Predicted effects of sequence swaps in a 78-residue minibinder against a Dabb family protein

The target is a Dabb family protein from Alphaproteobacteria; the family takes its name from the dimeric alpha-beta barrel fold. The sequence used here may be one domain of a longer protein.

Target sequence: MSFRHITLVRFKPELTEAERLAYATAVIALHRDKGREVAAAPNVGSGPNHYDFAATVDFPDEAAFRAYIASPEHKAYVENFGKPMVDQLAVIQQII

The binder is a small helical protein of 78 residues.

Starting binder sequence: MTLVERILEDYNFGGVLYALYNEYGREPSEDQARDFVRNFFEEPLSEDDIDELADIFRNSENAEEEAEEFERDYLFFS

All structures and all binding outcomes described here are computed, not measured. Whether any of these designs binds in reality is unknown.

The site on the target is mostly helical, with strand and loop residues at its edge. It mixes small and greasy residues (Ala67, Ile69, Ala70, Pro72, Val78) with charged ones (Lys34, Arg66, Lys75, Glu79, Lys83). In the starting model, the binder's Tyr11 and Asn12, in a loop, meet the stretch from Ala70 to Pro72. Tyr18, Ala19 and Asn22 on helix 2 lie against Ile69 and Arg66, and Phe40 on helix 3 covers Ala67 and Ala70. Glu42 forms a salt bridge with Lys34. Helix 5 brings Phe70, Tyr74, Leu75 and Phe77, and Ser78 closes the chain near His5 and Thr7. This design is the first reference. Each mutant below carries two swaps and is compared with the reference of the moment.

The first mutant combines Asp10Gln, on helix 1, with Ser78Tyr, at the end of the chain. Should both swaps be adopted, the target is predicted to be held more weakly. The reference stays. Gln10 still touches Pro72, but the backbone hydrogen bonds from residues 9 and 10 to Lys75 are gone. Ser78 had bonded to Thr7 through its side chain; Tyr78 instead lies against His5, Phe65 and Val91. The lost polar contacts may outweigh the added aromatic surface, though the two swaps cannot be separated.

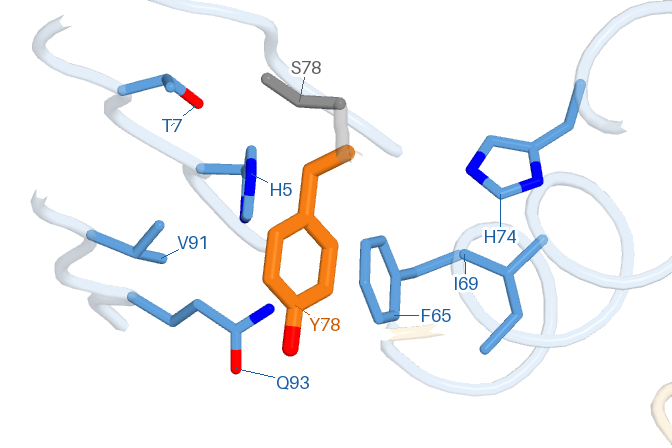
Close-up of Ser78Tyr, with the old side chain gray, the new one orange, and target residues including His5, Thr7, Phe65 and Val91 blue. Here and below, any dashes link polar atoms that lie close in one sampled model; the description keeps to bonds found in a majority of the models.

The next mutant carries Phe70Tyr and Tyr74Glu, both on helix 5. The pair is predicted to compromise affinity for the target severely, and the reference is kept. Tyr70 still covers Ile69 and adds a side-chain hydrogen bond to that residue's backbone. At position 74, a tyrosine that touched Val78 and Glu79 and hydrogen-bonded to Glu79 becomes a glutamate near that same Glu79. Repulsion between the two negative charges is a likely contributor.

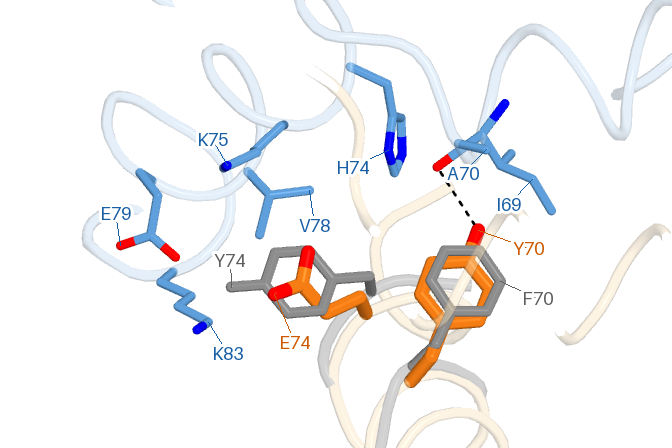
Close-up of Tyr74Glu and Phe70Tyr, with target residues including Ile69, Val78 and Glu79.

In this mutant, Glu9Arg on helix 1 is joined by Val16Pro on helix 2. Benchmarked against the reference, the variant is predicted to rank far lower for binding, so neither swap is kept. Glu9 had made a backbone hydrogen bond to Lys75, while Arg9 has only marginal contact there. Pro16 gains contact with Ala70, but Asn12 loses its contact with Ala70 and Tyr18 its contact with Ile69. Arginine near Lys75 brings like charges together, which may contribute; the proline may also disturb its helix.

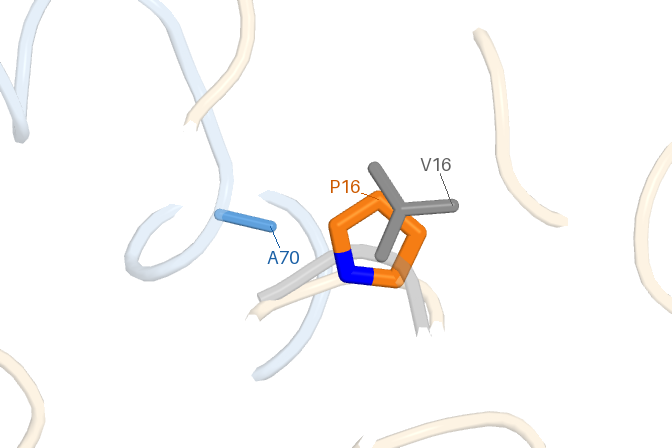
Close-up of Val16Pro beside the target's Ala70.

Tyr18Gln on helix 2 and Phe40Lys on helix 3 come together here. Should these swaps be adopted, the target is predicted to be held much more weakly, and the reference is unchanged. Tyr18 had covered Ile69; Gln18 makes only slight contact with Arg66. Phe40 had covered Ala67 and Ala70; Lys40 does little more than graze Ala63. Leu75 gains Phe65, and Ser78 loses His5. Two aromatic side chains over greasy residues give way to polar ones, a plausible cause of the drop.

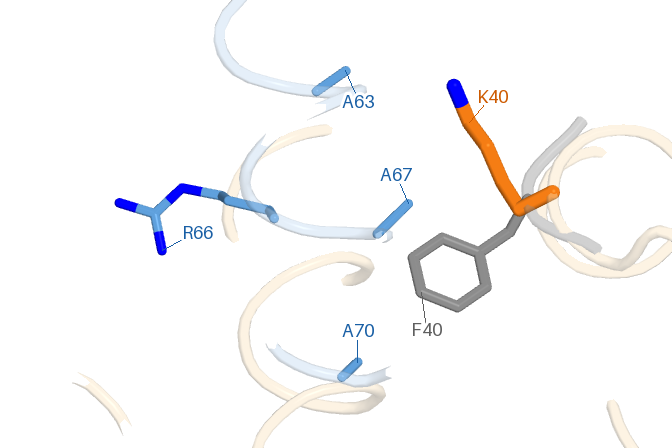
Close-up of Phe40Lys, with the target's Ala63, Arg66, Ala67 and Ala70.

Asp10Glu on helix 1 and Asp31Glu on helix 3 make up the next mutant. The two swaps are predicted to spare affinity for the target, leaving it about the same, and the reference is retained. Glu10 keeps the contact with Pro72, while the backbone hydrogen bonds from residues 9 and 10 to Lys75 disappear. Residue 31 has no steady contact with the target before or after. Both swaps preserve negative charge, which may be why so little changes.

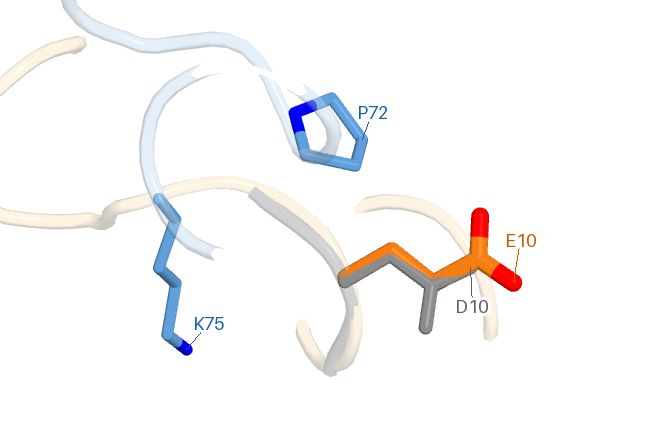
Close-up of Asp10Glu, with the target's Pro72 and Lys75.

Ser46Thr, in a loop, is paired with Phe77Tyr, near the end of helix 5. Benchmarked against the reference, this variant is predicted to rank higher for binding. Both swaps are carried forward in a new reference. Residue 46 has no steady target contact in either form. Tyr77 keeps Val78, Gly82 and Lys83 but gives up Val86, Leu89 and the backbone hydrogen bond to His74. Elsewhere, Tyr74 gains Lys75 and Ser78 loses His5. The contacts do not explain the gain.

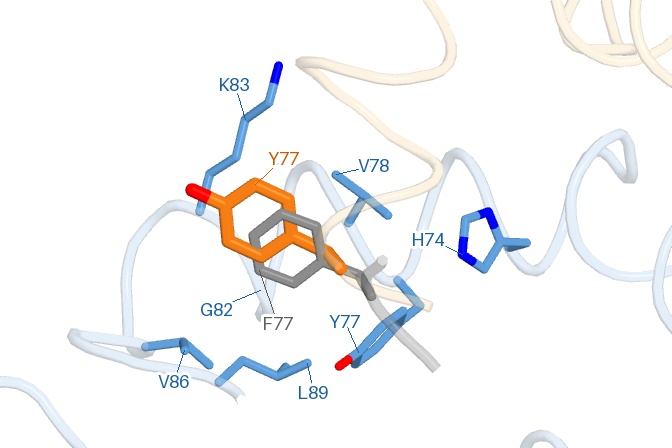
Close-up of Phe77Tyr, with target residues including His74, Val78, Gly82, Lys83, Val86 and Leu89.

The following mutant has Tyr11Ile, in the loop after helix 1, and Leu75Thr, on helix 5. Should the two be adopted, the target is predicted to be held far more weakly. The reference stands. Tyr11 had rested on Ser71 and Pro72, and Leu75 on Phe65 and Ile69; in the mutant, the model places neither new side chain reliably. The losses of an aromatic ring at 11 and of greasy bulk at 75 are both plausible causes, and this mutant cannot separate them.

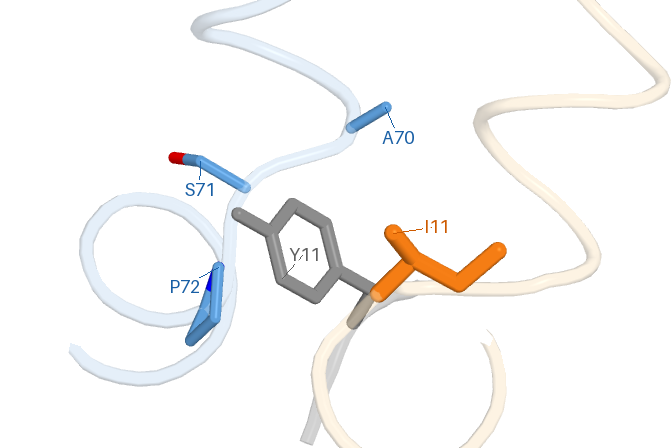
Close-up of Tyr11Ile, with the target's Ala70, Ser71 and Pro72.

Phe40Leu on helix 3 is combined with Asp73Glu on helix 5. The pair is predicted to boost affinity for the target, and both swaps enter the new reference. Phe40 had touched Arg66, Ala67 and Ala70, whereas Leu40 keeps only Ala67. Asp73 had been at the margin of Val78 and Lys83; Glu73 forms a salt bridge with Lys83. Ser78 also gains contact with His74. The new pairing of opposite charges is a reasonable explanation, but the effect of Phe40Leu is not isolated.

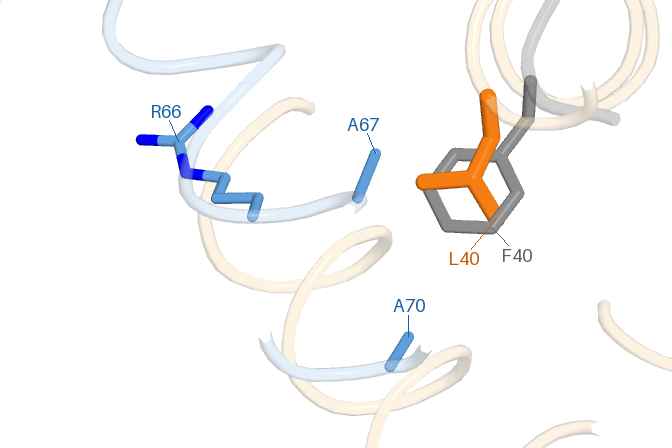
Close-up of Phe40Leu, with the target's Arg66, Ala67 and Ala70.

Asp10Glu appears again, this time with Ser78Arg. Benchmarked against the reference, the variant is predicted to rank lower for binding, and the reference is kept. Glu10 again holds Pro72 without the backbone hydrogen bond to Lys75. Ser78 had used its side chain to bond to His74. Arg78 loses that bond, keeps the backbone one to His5, adds another to Tyr68, and touches His5, Phe65 and Val91. Tyr77 gains Val86. Placing a charged side chain beside greasy Phe65 and Val91 may be unfavorable.

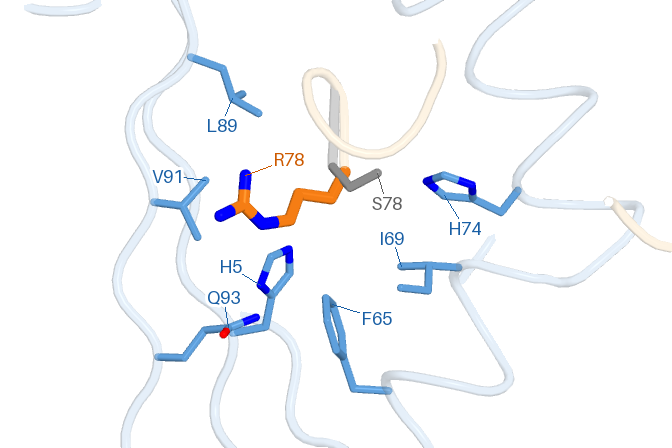
Close-up of Ser78Arg, with target residues including His5, Phe65, His74 and Val91.

Glu23Leu on helix 2 is tested with Glu42Lys, in the loop after helix 3. Should both be adopted, the target is predicted to be held about equally tightly; the reference does not change. Glu23 had only brushed Arg66, while Leu23 rests firmly against it. Glu42 had formed a salt bridge with Lys34, and Lys42, carrying the same charge as Lys34, has no steady contact. Tyr77 gains Val86. The added contacts may offset the lost salt bridge.

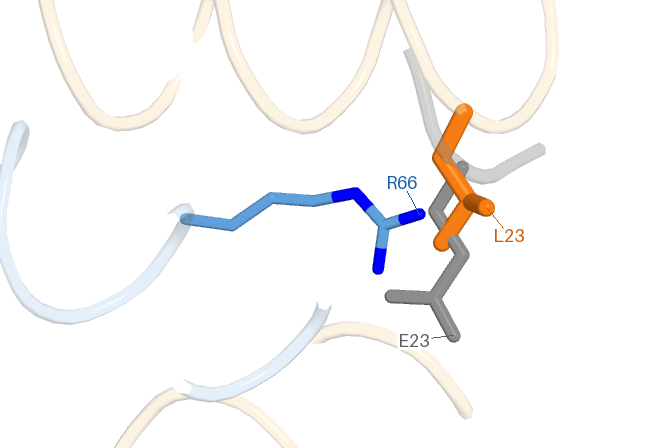
Close-up of Glu23Leu beside the target's Arg66.

Leu40Met on helix 3 and Ser78Gln at the chain's end form the next mutant. Together they are predicted to compromise affinity for the target, and the reference remains. Met40 holds Ala67 just as Leu40 does. Gln78 touches His5 and Val91 and makes a backbone hydrogen bond to Tyr68, but the serine's side-chain bond to His74 and backbone bond to His5 are lost. Those lost bonds may explain the drop, although a contribution from methionine cannot be excluded.

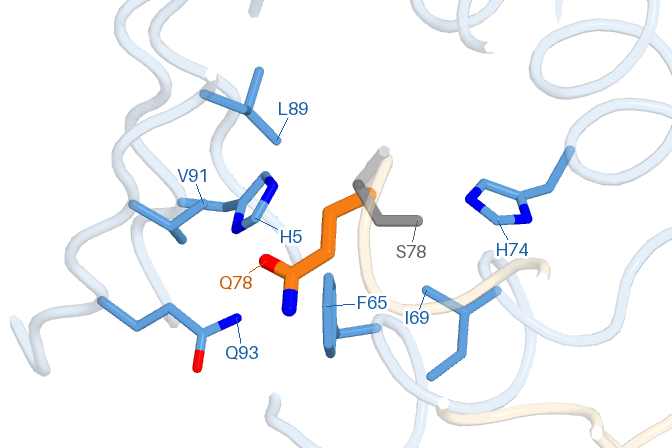

Close-up of Ser78Gln, with target residues including His5, Tyr-free neighbors Phe65 and Val91, and His74.Glu42Ser, in the loop after helix 3, is joined by Tyr74Phe on helix 5. Benchmarked against the reference, the variant is predicted to rank lower for binding, and neither swap is carried forward. Ser42 has no steady contact, so the salt bridge with Lys34 is lost. Phe74 still covers Lys75, Val78 and Glu79, but without tyrosine's hydroxyl it cannot hydrogen-bond to Glu79. Losing these two polar interactions is a plausible reason, with the share of each unknown.



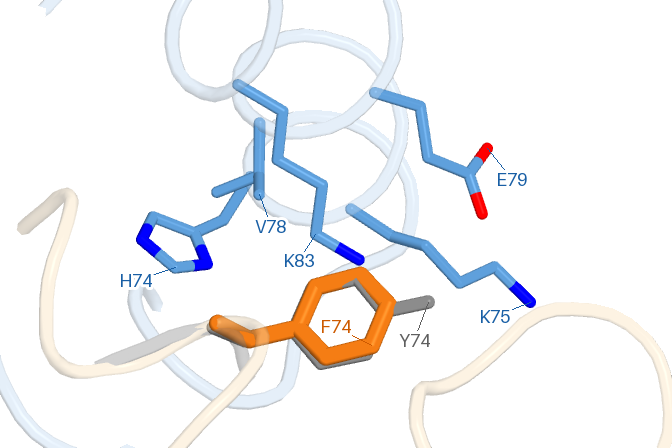
Close-up of Tyr74Phe, with target residues including Lys75, Val78 and Glu79.

Here Ala19Gln on helix 2 accompanies Tyr77Gln on helix 5. Should the swaps be adopted, the target is predicted to be held much more weakly, and the reference is retained. Gln19 gains a hydrogen bond to Arg66 and contact with Ile69. Gln77 keeps its backbone hydrogen bond to the target's own Tyr77 and its contact with Val78, but loses Gly82 and Lys83. Tyr18 also releases Ile69, and Ser78 loses its bonds to His5 and His74. Losing the aromatic ring at 77 may contribute.

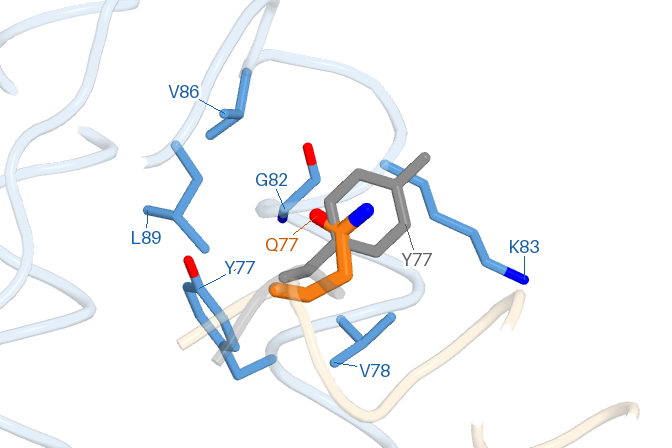
Close-up of Tyr77Gln, with target residues including Tyr77, Val78, Gly82 and Lys83.

Tyr11Ser, in the loop after helix 1, is paired with Gly15Phe, at the start of helix 2. The two swaps are predicted to compromise affinity for the target severely, and the reference is unchanged. Tyr11 had covered Ser71 and Pro72, and Gly15 had sat at the edge of Ala70. Neither replacement is reliably placed in the model. Serine is too small to replace the tyrosine's aromatic surface, a likely factor, while phenylalanine adds much bulk where there was none.

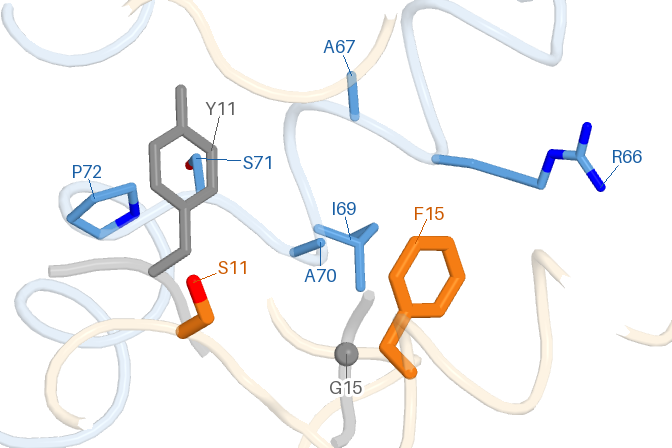
Close-up of Tyr11Ser and Gly15Phe, with target residues including Ala70, Ser71 and Pro72.

Asn12Tyr, in the first loop, is combined with Glu42Asp. Benchmarked against the reference, this variant is predicted to rank far lower for binding, so the reference stays. Tyr12 preserves the backbone-to-backbone hydrogen bond with Ala70, but the side-chain contacts with Ala70 and Lys75 are gone. Asp42 keeps the negative charge yet loses the salt bridge with Lys34. Tyr11 gains Ala70. The shorter side chain at 42 may not reach Lys34, and the much larger one at 12 may fit poorly.

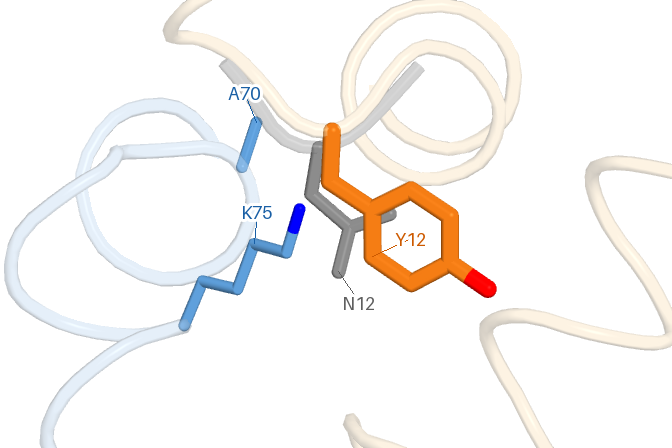
Close-up of Asn12Tyr, with the target's Ala70 and Lys75.

Glu23Asp on helix 2 is tested with Glu42Gln. Should both be adopted, the target is predicted to be held more weakly, and the reference is kept. Asp23 forms a salt bridge with Arg66, where Glu23 had only slight contact. Gln42 has no steady contact, and the salt bridge with Lys34 is lost. Glutamine is uncharged, so it cannot restore that charge pairing; this may cost more than the new one at 23 returns.

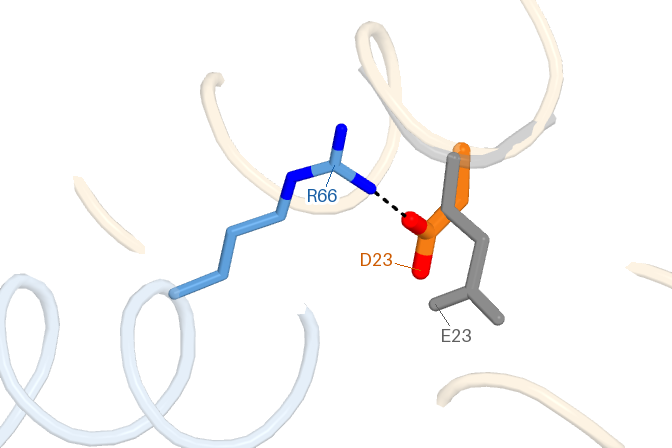
Close-up of Glu23Asp beside the target's Arg66.

Asp48Ser on helix 4 is paired with Ala67Val on helix 5, the latter being the binder's own residue 67. The swaps are predicted to boost affinity for the target, and both are carried into the new reference. Neither position has a steady target contact before or after. The only recorded change at the interface is a loss, that of Asn12 against Lys75. The contacts therefore leave the gain unexplained, and nothing shows which swap matters.

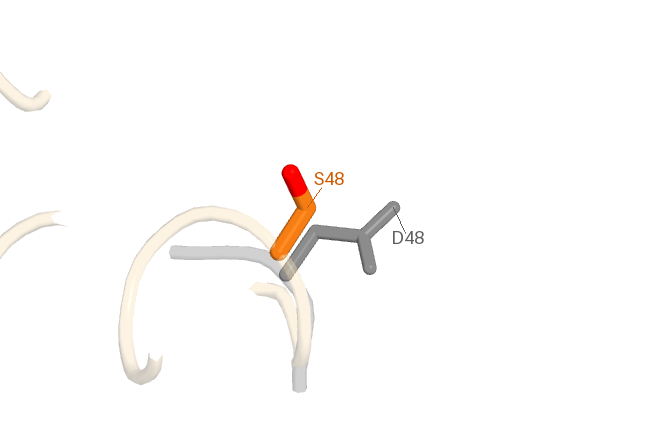
Close-up of Asp48Ser, where no target residue is close enough to be drawn.

Glu9Pro on helix 1 and Ala19Pro on helix 2 make up this mutant. Benchmarked against the reference, it is predicted to rank far lower for binding, and neither swap is adopted. Glu9 had only slight contact with Lys75, while Ala19 had rested on Arg66. Neither proline is reliably placed against the target. Proline generally fits poorly within a helix, so disturbed helices are a likely cause, though the two positions are not separated.

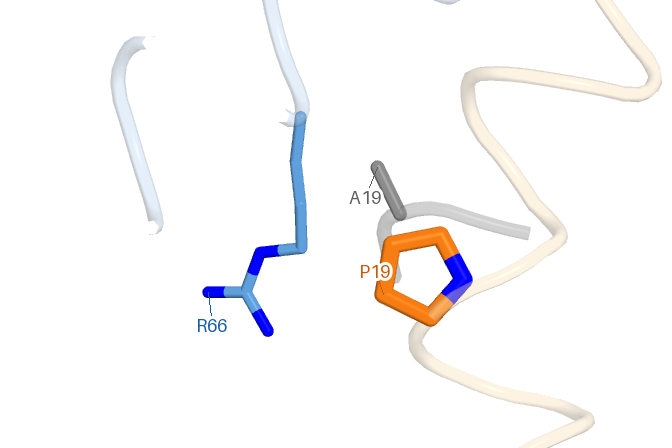
Close-up of Ala19Pro beside the target's Arg66.

The overall best design is therefore the reference that includes Asp48Ser and Ala67Val. It differs from the start by six swaps: Phe40Leu, Ser46Thr, Asp48Ser, Ala67Val, Asp73Glu and Phe77Tyr. It is predicted to bind far better than the starting design, and its modelled interface is confident.

Final binder sequence: MTLVERILEDYNFGGVLYALYNEYGREPSEDQARDFVRNLFEEPLTESDIDELADIFRNSENAEEEVEEFEREYLFYS

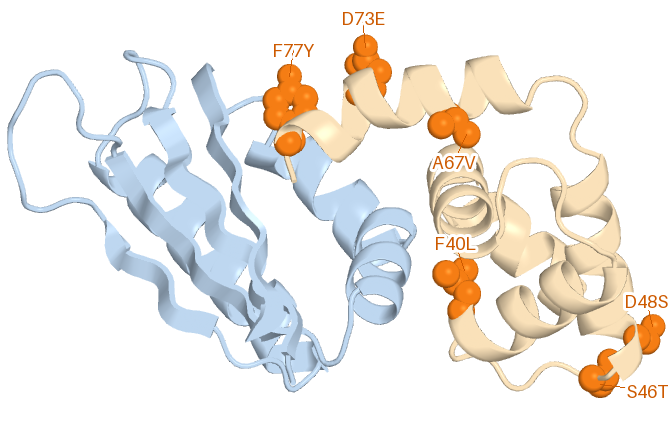
The whole final complex, with the target pale blue, the binder pale orange, and the side chains that differ from the start as orange spheres.

Taken together, the predictions favor a binder that covers the greasy patch on the target's helices and pairs its charges with the basic residues around it. Tyr11 serves Ser71 and Pro72, and both mutants that replace it, with isoleucine or serine, fall far behind. Tyr18 and Phe70 lie on Ile69. Glutamine at 18 accompanies a large loss; tyrosine at 70 keeps the contact, but its effect is hidden by the swap beside it. Position 40 seems to need a greasy side chain over Ala67: leucine is in the best design, lysine accompanies a large loss, and methionine keeps the contact in a weaker mutant.

On helix 5, position 74 favors tyrosine, which can both cover Val78 and hydrogen-bond to Glu79. An acidic residue there faces Glu79 and is best avoided. Position 77 favors an aromatic residue, with tyrosine in the best design and glutamine in a much weaker mutant. Glutamate at 73 suits Lys83.

Glutamate at 42 pairs with Lys34. Serine, aspartate and glutamine there all accompany losses, but lysine appears in a mutant that holds level, so this salt bridge looks helpful rather than essential. At 78, the small serine is favored: tyrosine, arginine and glutamine all lose its side-chain hydrogen bond and all come in weaker mutants. At 10, glutamate is tolerated in one mutant, which suggests that the negative charge matters more than the exact length.

Prolines at 9, 16 and 19 appear only in much weaker mutants and are best avoided. Since every mutant carries two swaps, these lessons remain inferences. The gains that came with Ser46Thr, Asp48Ser and Ala67Val are a reminder that predicted improvement can arrive without any visible new contact with the target.